# A minibinder against enterobactin synthase component D

The binder covers a mixed surface on enterobactin synthase component D from Gammaproteobacteria: a largely helical hydrophobic patch, strands bearing polar and acidic groups, and a rim rich in lysine and arginine.

Target: MLTDIIPEGVLWKVAEDWMWNTPVCDAEEALVTKAVDKRKREFRAGRHCAHALFDEAGISCSALLKGKQREPNWPDGWVGSISHSNGLCVVAIAPKAAYLSIGLDVEQATPLGEDIINLICSPAEQDQITRLQLTAGQKLASIPLSKVIFSAKESVHKTYFPLNYHTLDFLDARIDLLHDHFRFEATITKPEPNPRHPLQRLHGRFCMKESFVATFIALDAATAGTENQ

Starting 90-residue binder: MKIELKDRKLKISLENEEEKEKVLKALARAYYEYEYGNSNPSDELIEDFVENPEEYLGKEAIIDKKKIEIDLPDGEVVFYELPELLFKYL

Predicted starting complex, target first:
């Protein structure tokens, strides 16, 4: 399903139907005691998927808990990302030795509304969408590029936050789509002062499958300390 | 009225109580459509939301005379698509 955007060395799983409605362990269930039913189901799907991946990787982790900003506390030596959208949940994990951080996002394949697009996409990014729709032909004809840019910015956040513990706003990054290979570059244009891990540029891939778009960023551990300084 | 996406929050600046009520009613409709697939909630359901918005939007939401601020979901909050649905019902 997401093989086109997720590199080798990353384990990933789509939640199975039973995972949405089956309680997880007591420590994990305590995190969502007061949540509405939809959020409980999404949480359970993500945690069951994560535990399946832990079993596959031989990782001993009885409960995947949260940090202060609701980020999952991935097991030592591992990075991960969880994303869910309208009946789809995907989890990815990777060894920290291979990838310093990863970001995964899945979204419904519908363009952003005209009222919301200005809050998420810069004028330059909107001009890019128009140019690509005119020049890229059938490769991009049915892909909602505004949603791809939104999803890419969500993947940027998921990649950036665990390294810097700082939230980038949607307009603090610029997404350039490289449609020939279904890739994108994200440029961090407004980082915080003195970031813990300075990053100027991230690279990702996007795809459309069935009714979903997905984006993925993998920050290679070998290049993270030198390429973006 | 001014609507922003900033600091992973939906931020709505309000000029008066009429705008606040209008926004809360729109949020109620967005909530029921998103959570339950109910695009036509009863007046009673809408009024319960408007009178008790923190029970639906979470204790971290800021709701006062001048503003409404709601955490955007990061996989954990019900209203991830909230801004699009809010505009639909405003």
């Amino acid at each position: 399903m997401l093989t086109d955007i997720i590199p080798e060395g990353v384990l990933w799983k789509v939640a199975e139907d039973w995972m949405w409605n089956t309680p997880v362990c007591d420590a994990e269930e305590a995190l969502v005691t007061k949540a509405v039913d939809k959020r409980k189901r999404e949480f359970r799907a993500g945690r069951h998927c994560a535990h399946a991946l832990f079993d596959e990787a031989g990782i001993s982790c009885s409960a995947l808990l949260k940090g202060k900003q609701r980020e999952p506390n991935w097991p030592d030596g591992w990075v991960g990302s969880i994303s869910h959208s309208n009946g789809l949940c995907v989890v990815a994990i990777a060894p920290k030795a291979a990838y310093l951080s990863i970001g995964l996002d899945v979204e419904q394949a519908t363009p952003l509304g005209e009222d919301i697009i200005n809050l998420i996409c810069s004028p330059a990014e909107q001009d890019q969408i128009t140019r690509l729709q005119l020049t890229a032909g059938q490769k991009l004809a049915s892909i909602p590029l505004s949603k791809v840019i939104f999803s890419a910015k969500e993947s940027v956040h998921k990649t950036y936050f665990p390294l810097n513990y700082h939230t980038l706003d949607f307009l603090d990054a610029r997404i350039d789509l490289l449609h020939d290979h279904f890739r994108f570059e994200a440029t961090i244009t407004k980082p915080e002062p003195n970031p813990r891990h300075p990053l100027q540029r991230l690279h990702g891939r996007f795809c459309m499958k069935e009714s979903f778009v997905a984006t993925f960023i993998a920050l290679d551990a070998a290049t993270a300390g030198t390429e973006n300084q | 009225m001014k609507i922003e996406l900033k600091d992973r929050k939906l931020k709505i600046s309000l000029e008066n109580e009429e705008e606040k009520e209008k926004v809360l009613k729109a949020l109620a409709r967005a909530y029921y459509e998103y959570e339950y697939g109910n695009s036509n909630p009863s007046d009673e359901l809408i009024e319960d939301f408007v009178e008790n918005p923190e029970e639906y939007l979470g204790k971290e939401a800021i709701i006062d005379k001048k503003k409404i601020e709601i955490d955007l979901p990061d996989g954990e909050v019900v209203f991830y698509e909230l801004p699009e649905l809010l505009f639909k019902y405003l």

All structures here, and all gains, losses and ties in binding, are computational estimates rather than measurements.

At the start, binder L5, Y80, E84 and F87 cover the target's hydrophobic I116, L119, I120, F150 and F170. Binder R8, D71 and E76 form salt bridges with target E154, R70 and K66, respectively. Every change below is in the binder.

## The binder's 70s loop and nearby contacts

Design 1 is V77→Q + V78→F + E84→K, and its predicted interaction with the target is much weaker than the starting binder's. Q77 rests against target H84, F78 finds no stable partner, and the pose shifts. E84 hydrogen-bonds to the backbone of target G113 and lies against target I116, whereas K84 only grazes I116. Losing that anchor may contribute.

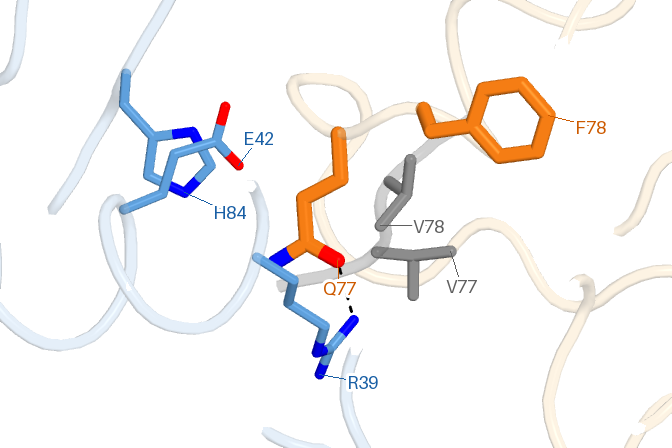
V77→Q and V78→F near target R39, E42 and H84, with the old binder overlaid on the new pose, old side chains gray, new ones orange and target residues blue. These views use one predicted model apiece and draw its polar contacts as dashes; the text follows the consensus of the predictions, so the two can differ.

In design 2, the computed effect of D74→V + E76→P + V78→K on binding is detrimental. K78 gains a salt bridge to target E107, but P76 gives up the one to target K66, and position 74 remains peripheral. The new charge pair apparently cannot offset the lost one, or the constraint proline puts on the loop.

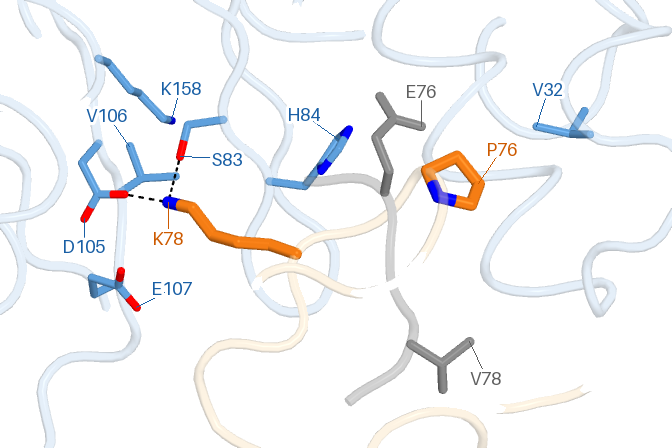
E76→P and V78→K near target H84, E107 and K158.

For design 3, V78→P + E81→M + E84→K, predicted binding strength is far lower than for the running best. The binder cannot be placed reliably, so no new contacts explain the drop. E84→K recurs from design 1, which casts suspicion on it without isolating it.

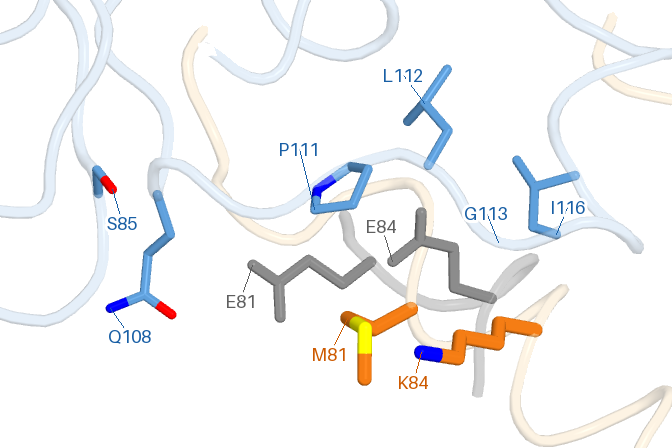
E84→K and E81→M near target S85, G113 and I116.

Design 4, L5→A + E76→S, is expected to bind less strongly than the running best. L5 reaches target L119, I120 and F170, while the shorter alanine keeps only F170. S76 loses the salt bridge to target K66. Either loss could matter.

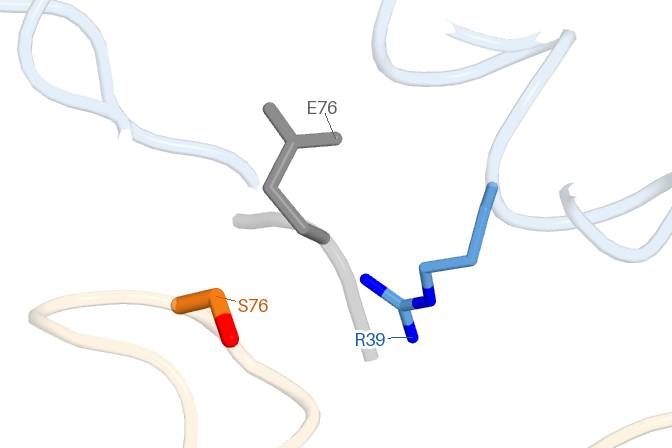
E76→S near target R39, with the old binder overlaid on the new pose.

## The hydrophobic patch and target R70

As far as modelled binding goes, design 5, D71→F + Y80→L, is beneficial. F71 lies against target R70, replacing a salt bridge with an aromatic face, a common partner for arginine. Y80 hydrogen-bonds to target E107 and touches F150; L80 instead nestles among target I116, I120 and F150, plausibly a better fit to this nonpolar patch. Both changes carry forward.

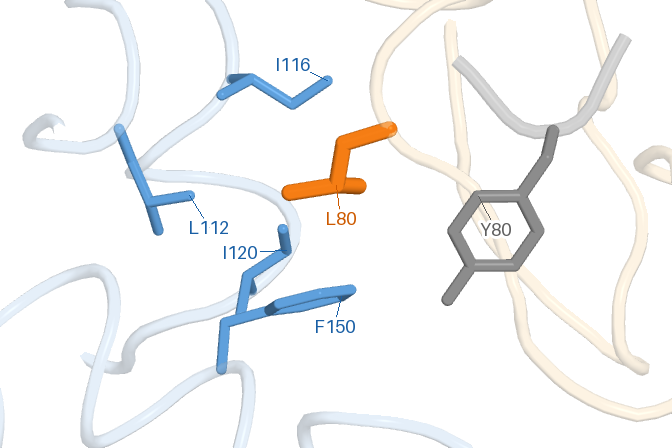
Y80→L among target L112, I116, I120 and F150, with the old binder overlaid on the new pose.

Relative to the running best, design 6, L72→A + L80→E + F87→W, makes the predicted interaction much weaker. E80 forms a salt bridge with target K147, but leaves target I116 and I120 and approaches the like-charged E107. W87 loses target L119, and A72 only brushes target R70. Charge in the hydrophobic patch is a likely cost.

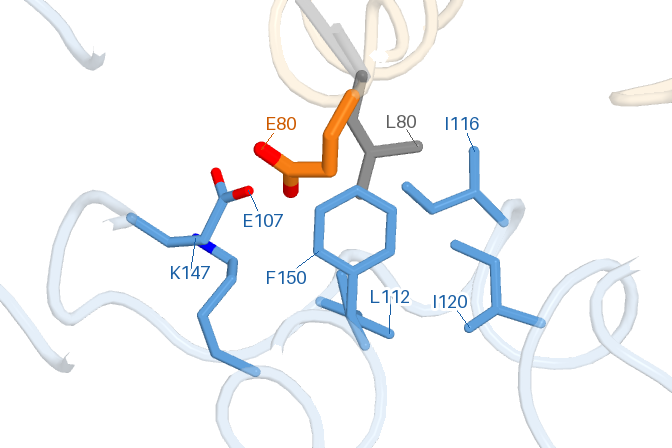
L80→E among target E107, I116, K147 and F150.

## The binder's 7–8 loop and helix 1

In design 7, the predicted effect of D7→Y + F71→D is unfavorable. Y7 lies against target T167 and D169, relieving a close pair of negative charges but losing D7's backbone hydrogen bond to D169. D71 hardly reaches target R70, so it neither keeps the aromatic contact nor recovers the original salt bridge.

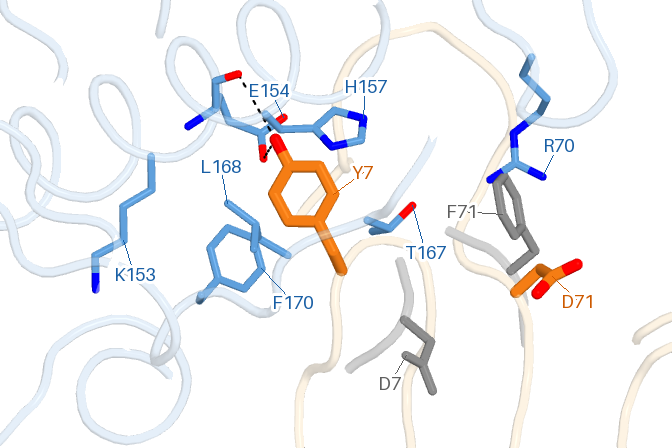
D7→Y and F71→D with target R70, H157, T167 and F170.

Computed binding for design 8, D7→H + D74→N, seems weaker than for the running best. H7 hydrogen-bonds to target E154 and touches its neighbors, and N74 meets target R70. These additions do not explain a decline, but the backbone bond to target D169 is again missing and may be worth more.

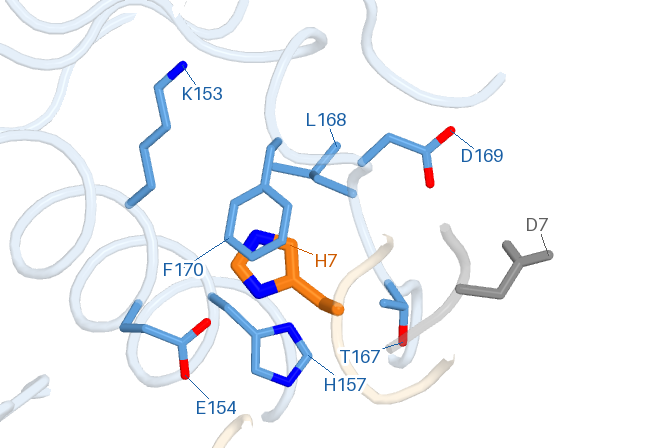
D7→H near target E154, H157 and D169, with the old binder overlaid on the new pose.

Design 9, R8→L + Y34→R + E76→A, is predicted to bind less strongly than the running best. L8 stays against target H157 and T167 but cannot pair with target E154. A76 loses the glutamate's contacts, by now a salt bridge to target R47 and packing with I82. R34 gains a backbone hydrogen bond with target K38, yet brings positive charge beside target K38 and R39. Poorer charge matching is a plausible common cause.

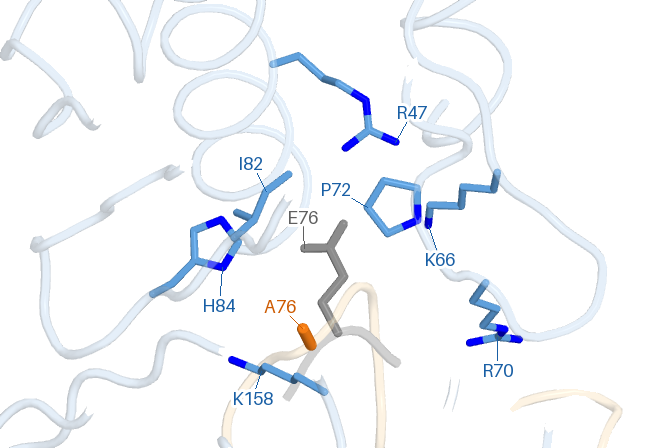
E76→A near target R47, K66 and I82.

For modelled binding, design 10, D7→S + Y34→E + F87→G, is strongly detrimental. No trustworthy pose emerges, leaving the cause open. Glycine does remove the ring that covers target D115 and L119, and it tends to destabilize helices.

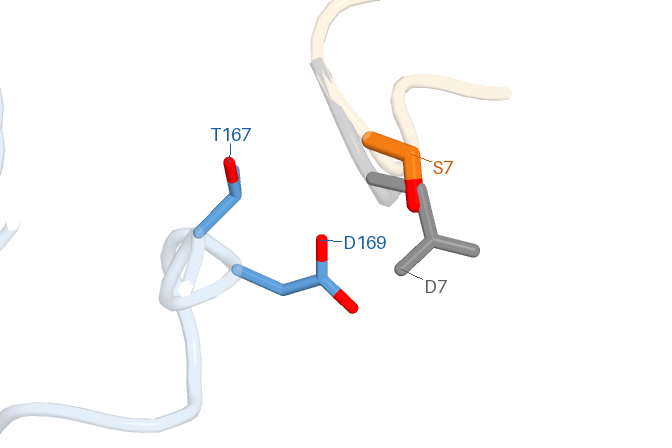
D7→S beside target T167 and D169.

## The basic rim and the target's strands

Relative to the running best, design 11, Y34→W + V78→N + F87→Y, makes the predicted interaction much stronger. Where Y34 only skims the rim, W34 lies against target R39 and makes a backbone hydrogen bond with target K38. V78 has no lasting partner, whereas N78 hydrogen-bonds to target E107 and the backbone of target H84, as suits an amide. Y87 trades target L119 for I116. The contributions cannot be separated, and all three changes carry forward.

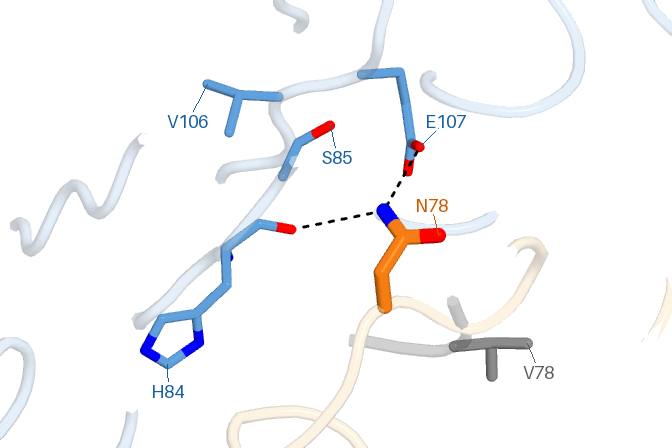
V78→N near target H84, S85, V106 and E107, with the old binder overlaid on the new pose.

In design 12, the computed effect of E35→A + E60→D + P73→S is roughly neutral. A35 keeps target V36 but loses a salt bridge to target R39. D60 preserves a salt bridge to target R70, while S73 drops proline's contact with that arginine. Binder W34 resettles against target V36 and K38, perhaps compensating. The changes are not kept.

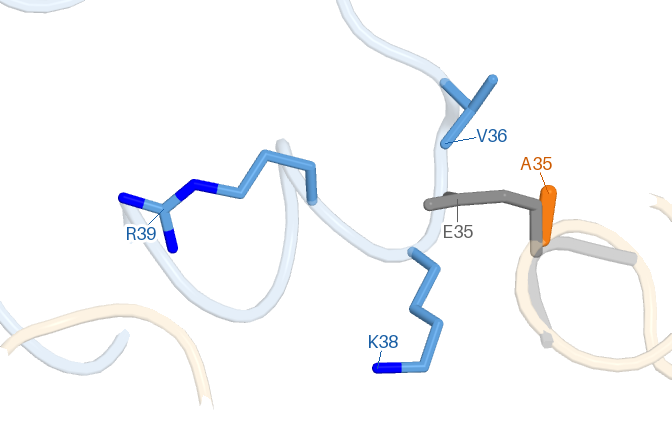
E35→A near target V36, K38 and R39.

## The binder's loops around target R70, F150 and H157

For design 13, E60→D + F79→N, predicted binding strength is far lower than for the running best. F79 sits against target F150 and F170, while the small, polar N79 holds neither. D60 here loses its salt bridge to target R70. Since design 12 tolerates E60→D, the missing aromatic ring is the likelier cause.

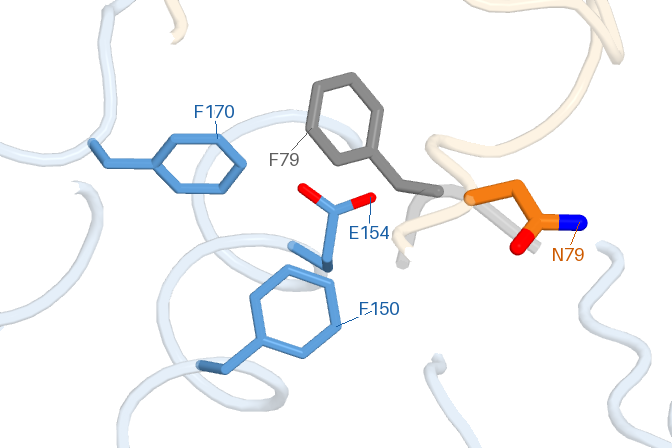
F79→N near target F150, E154 and F170.

Design 14, I3→Y + R8→L + D74→T, is expected to bind far less strongly than the running best. Its placement is too uncertain to read contacts from. As in design 9, leucine cannot supply R8's salt bridge to target E154, though the other changes may also contribute.

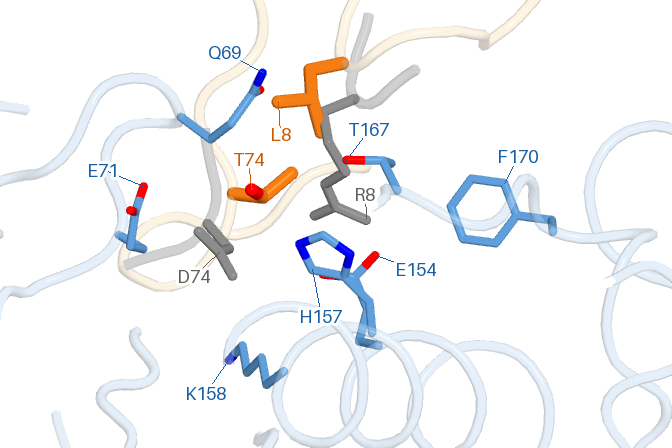
D74→T and R8→L near target E154, H157, K158 and T167.

As far as predicted binding goes, design 15, D74→A + Y87→F, is beneficial. D74 rests against target H157 and K158, which A74 only grazes. F87 regains target L119 while keeping D115 and I116. Elsewhere, binder L5 reaches target I116, and binder E76 gains a backbone hydrogen bond with target H84. Fuller coverage of the hydrophobic patch may explain the gain, and both changes are kept.

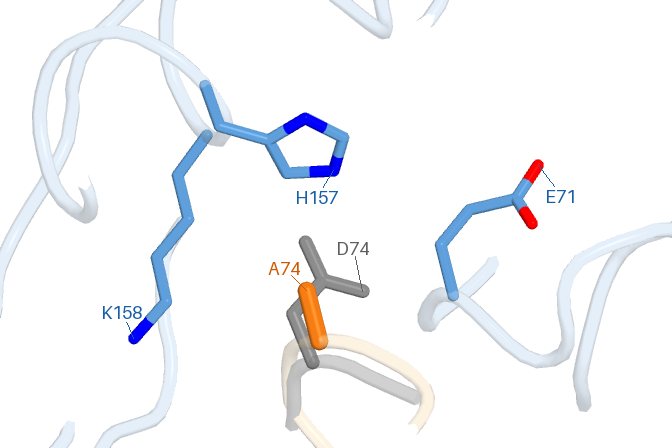
D74→A near target E71, H157 and K158.

## The whole interface

Design 15 is the overall best, with a confidently modelled interface and far stronger predicted binding than the start. It carries Y34→W + D71→F + D74→A + V78→N + Y80→L.

Final binder: MKIELKDRKLKISLENEEEKEKVLKALARAYYEWEYGNSNPSDELIEDFVENPEEYLGKEAIIDKKKIEIFLPAGEVNFLELPELLFKYL

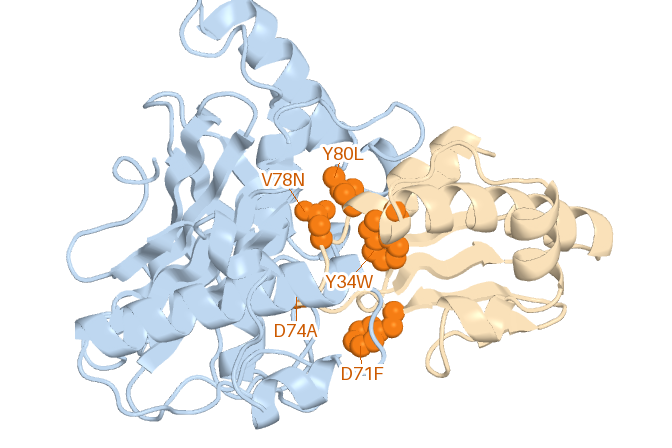
The final complex, with the target pale blue, the binder pale orange and side chains that differ from the start as orange spheres.

Because every design combines changes, preferences at single positions are inferences. The predictions favor nonpolar side chains over the target's hydrophobic patch: leucine at binder positions 5 and 80, and phenylalanine at 79 and 87. At the rim, they favor aromatic binder residues, W34 and F71, against target R39 and R70, with a small alanine at binder position 74.

They also favor specific polar links: binder N78 to target H84 and E107, binder R8 to target E154, binder D7's backbone bond with target D169, and binder E76 to target K66 and R70. Binder positions 35 and 73 appear more tolerant.

The predictions argue against shrinking the hydrophobic anchors or making them polar, removing the charges at binder positions 8 and 76, and placing glutamate at 80, lysine at 84 or arginine at 34.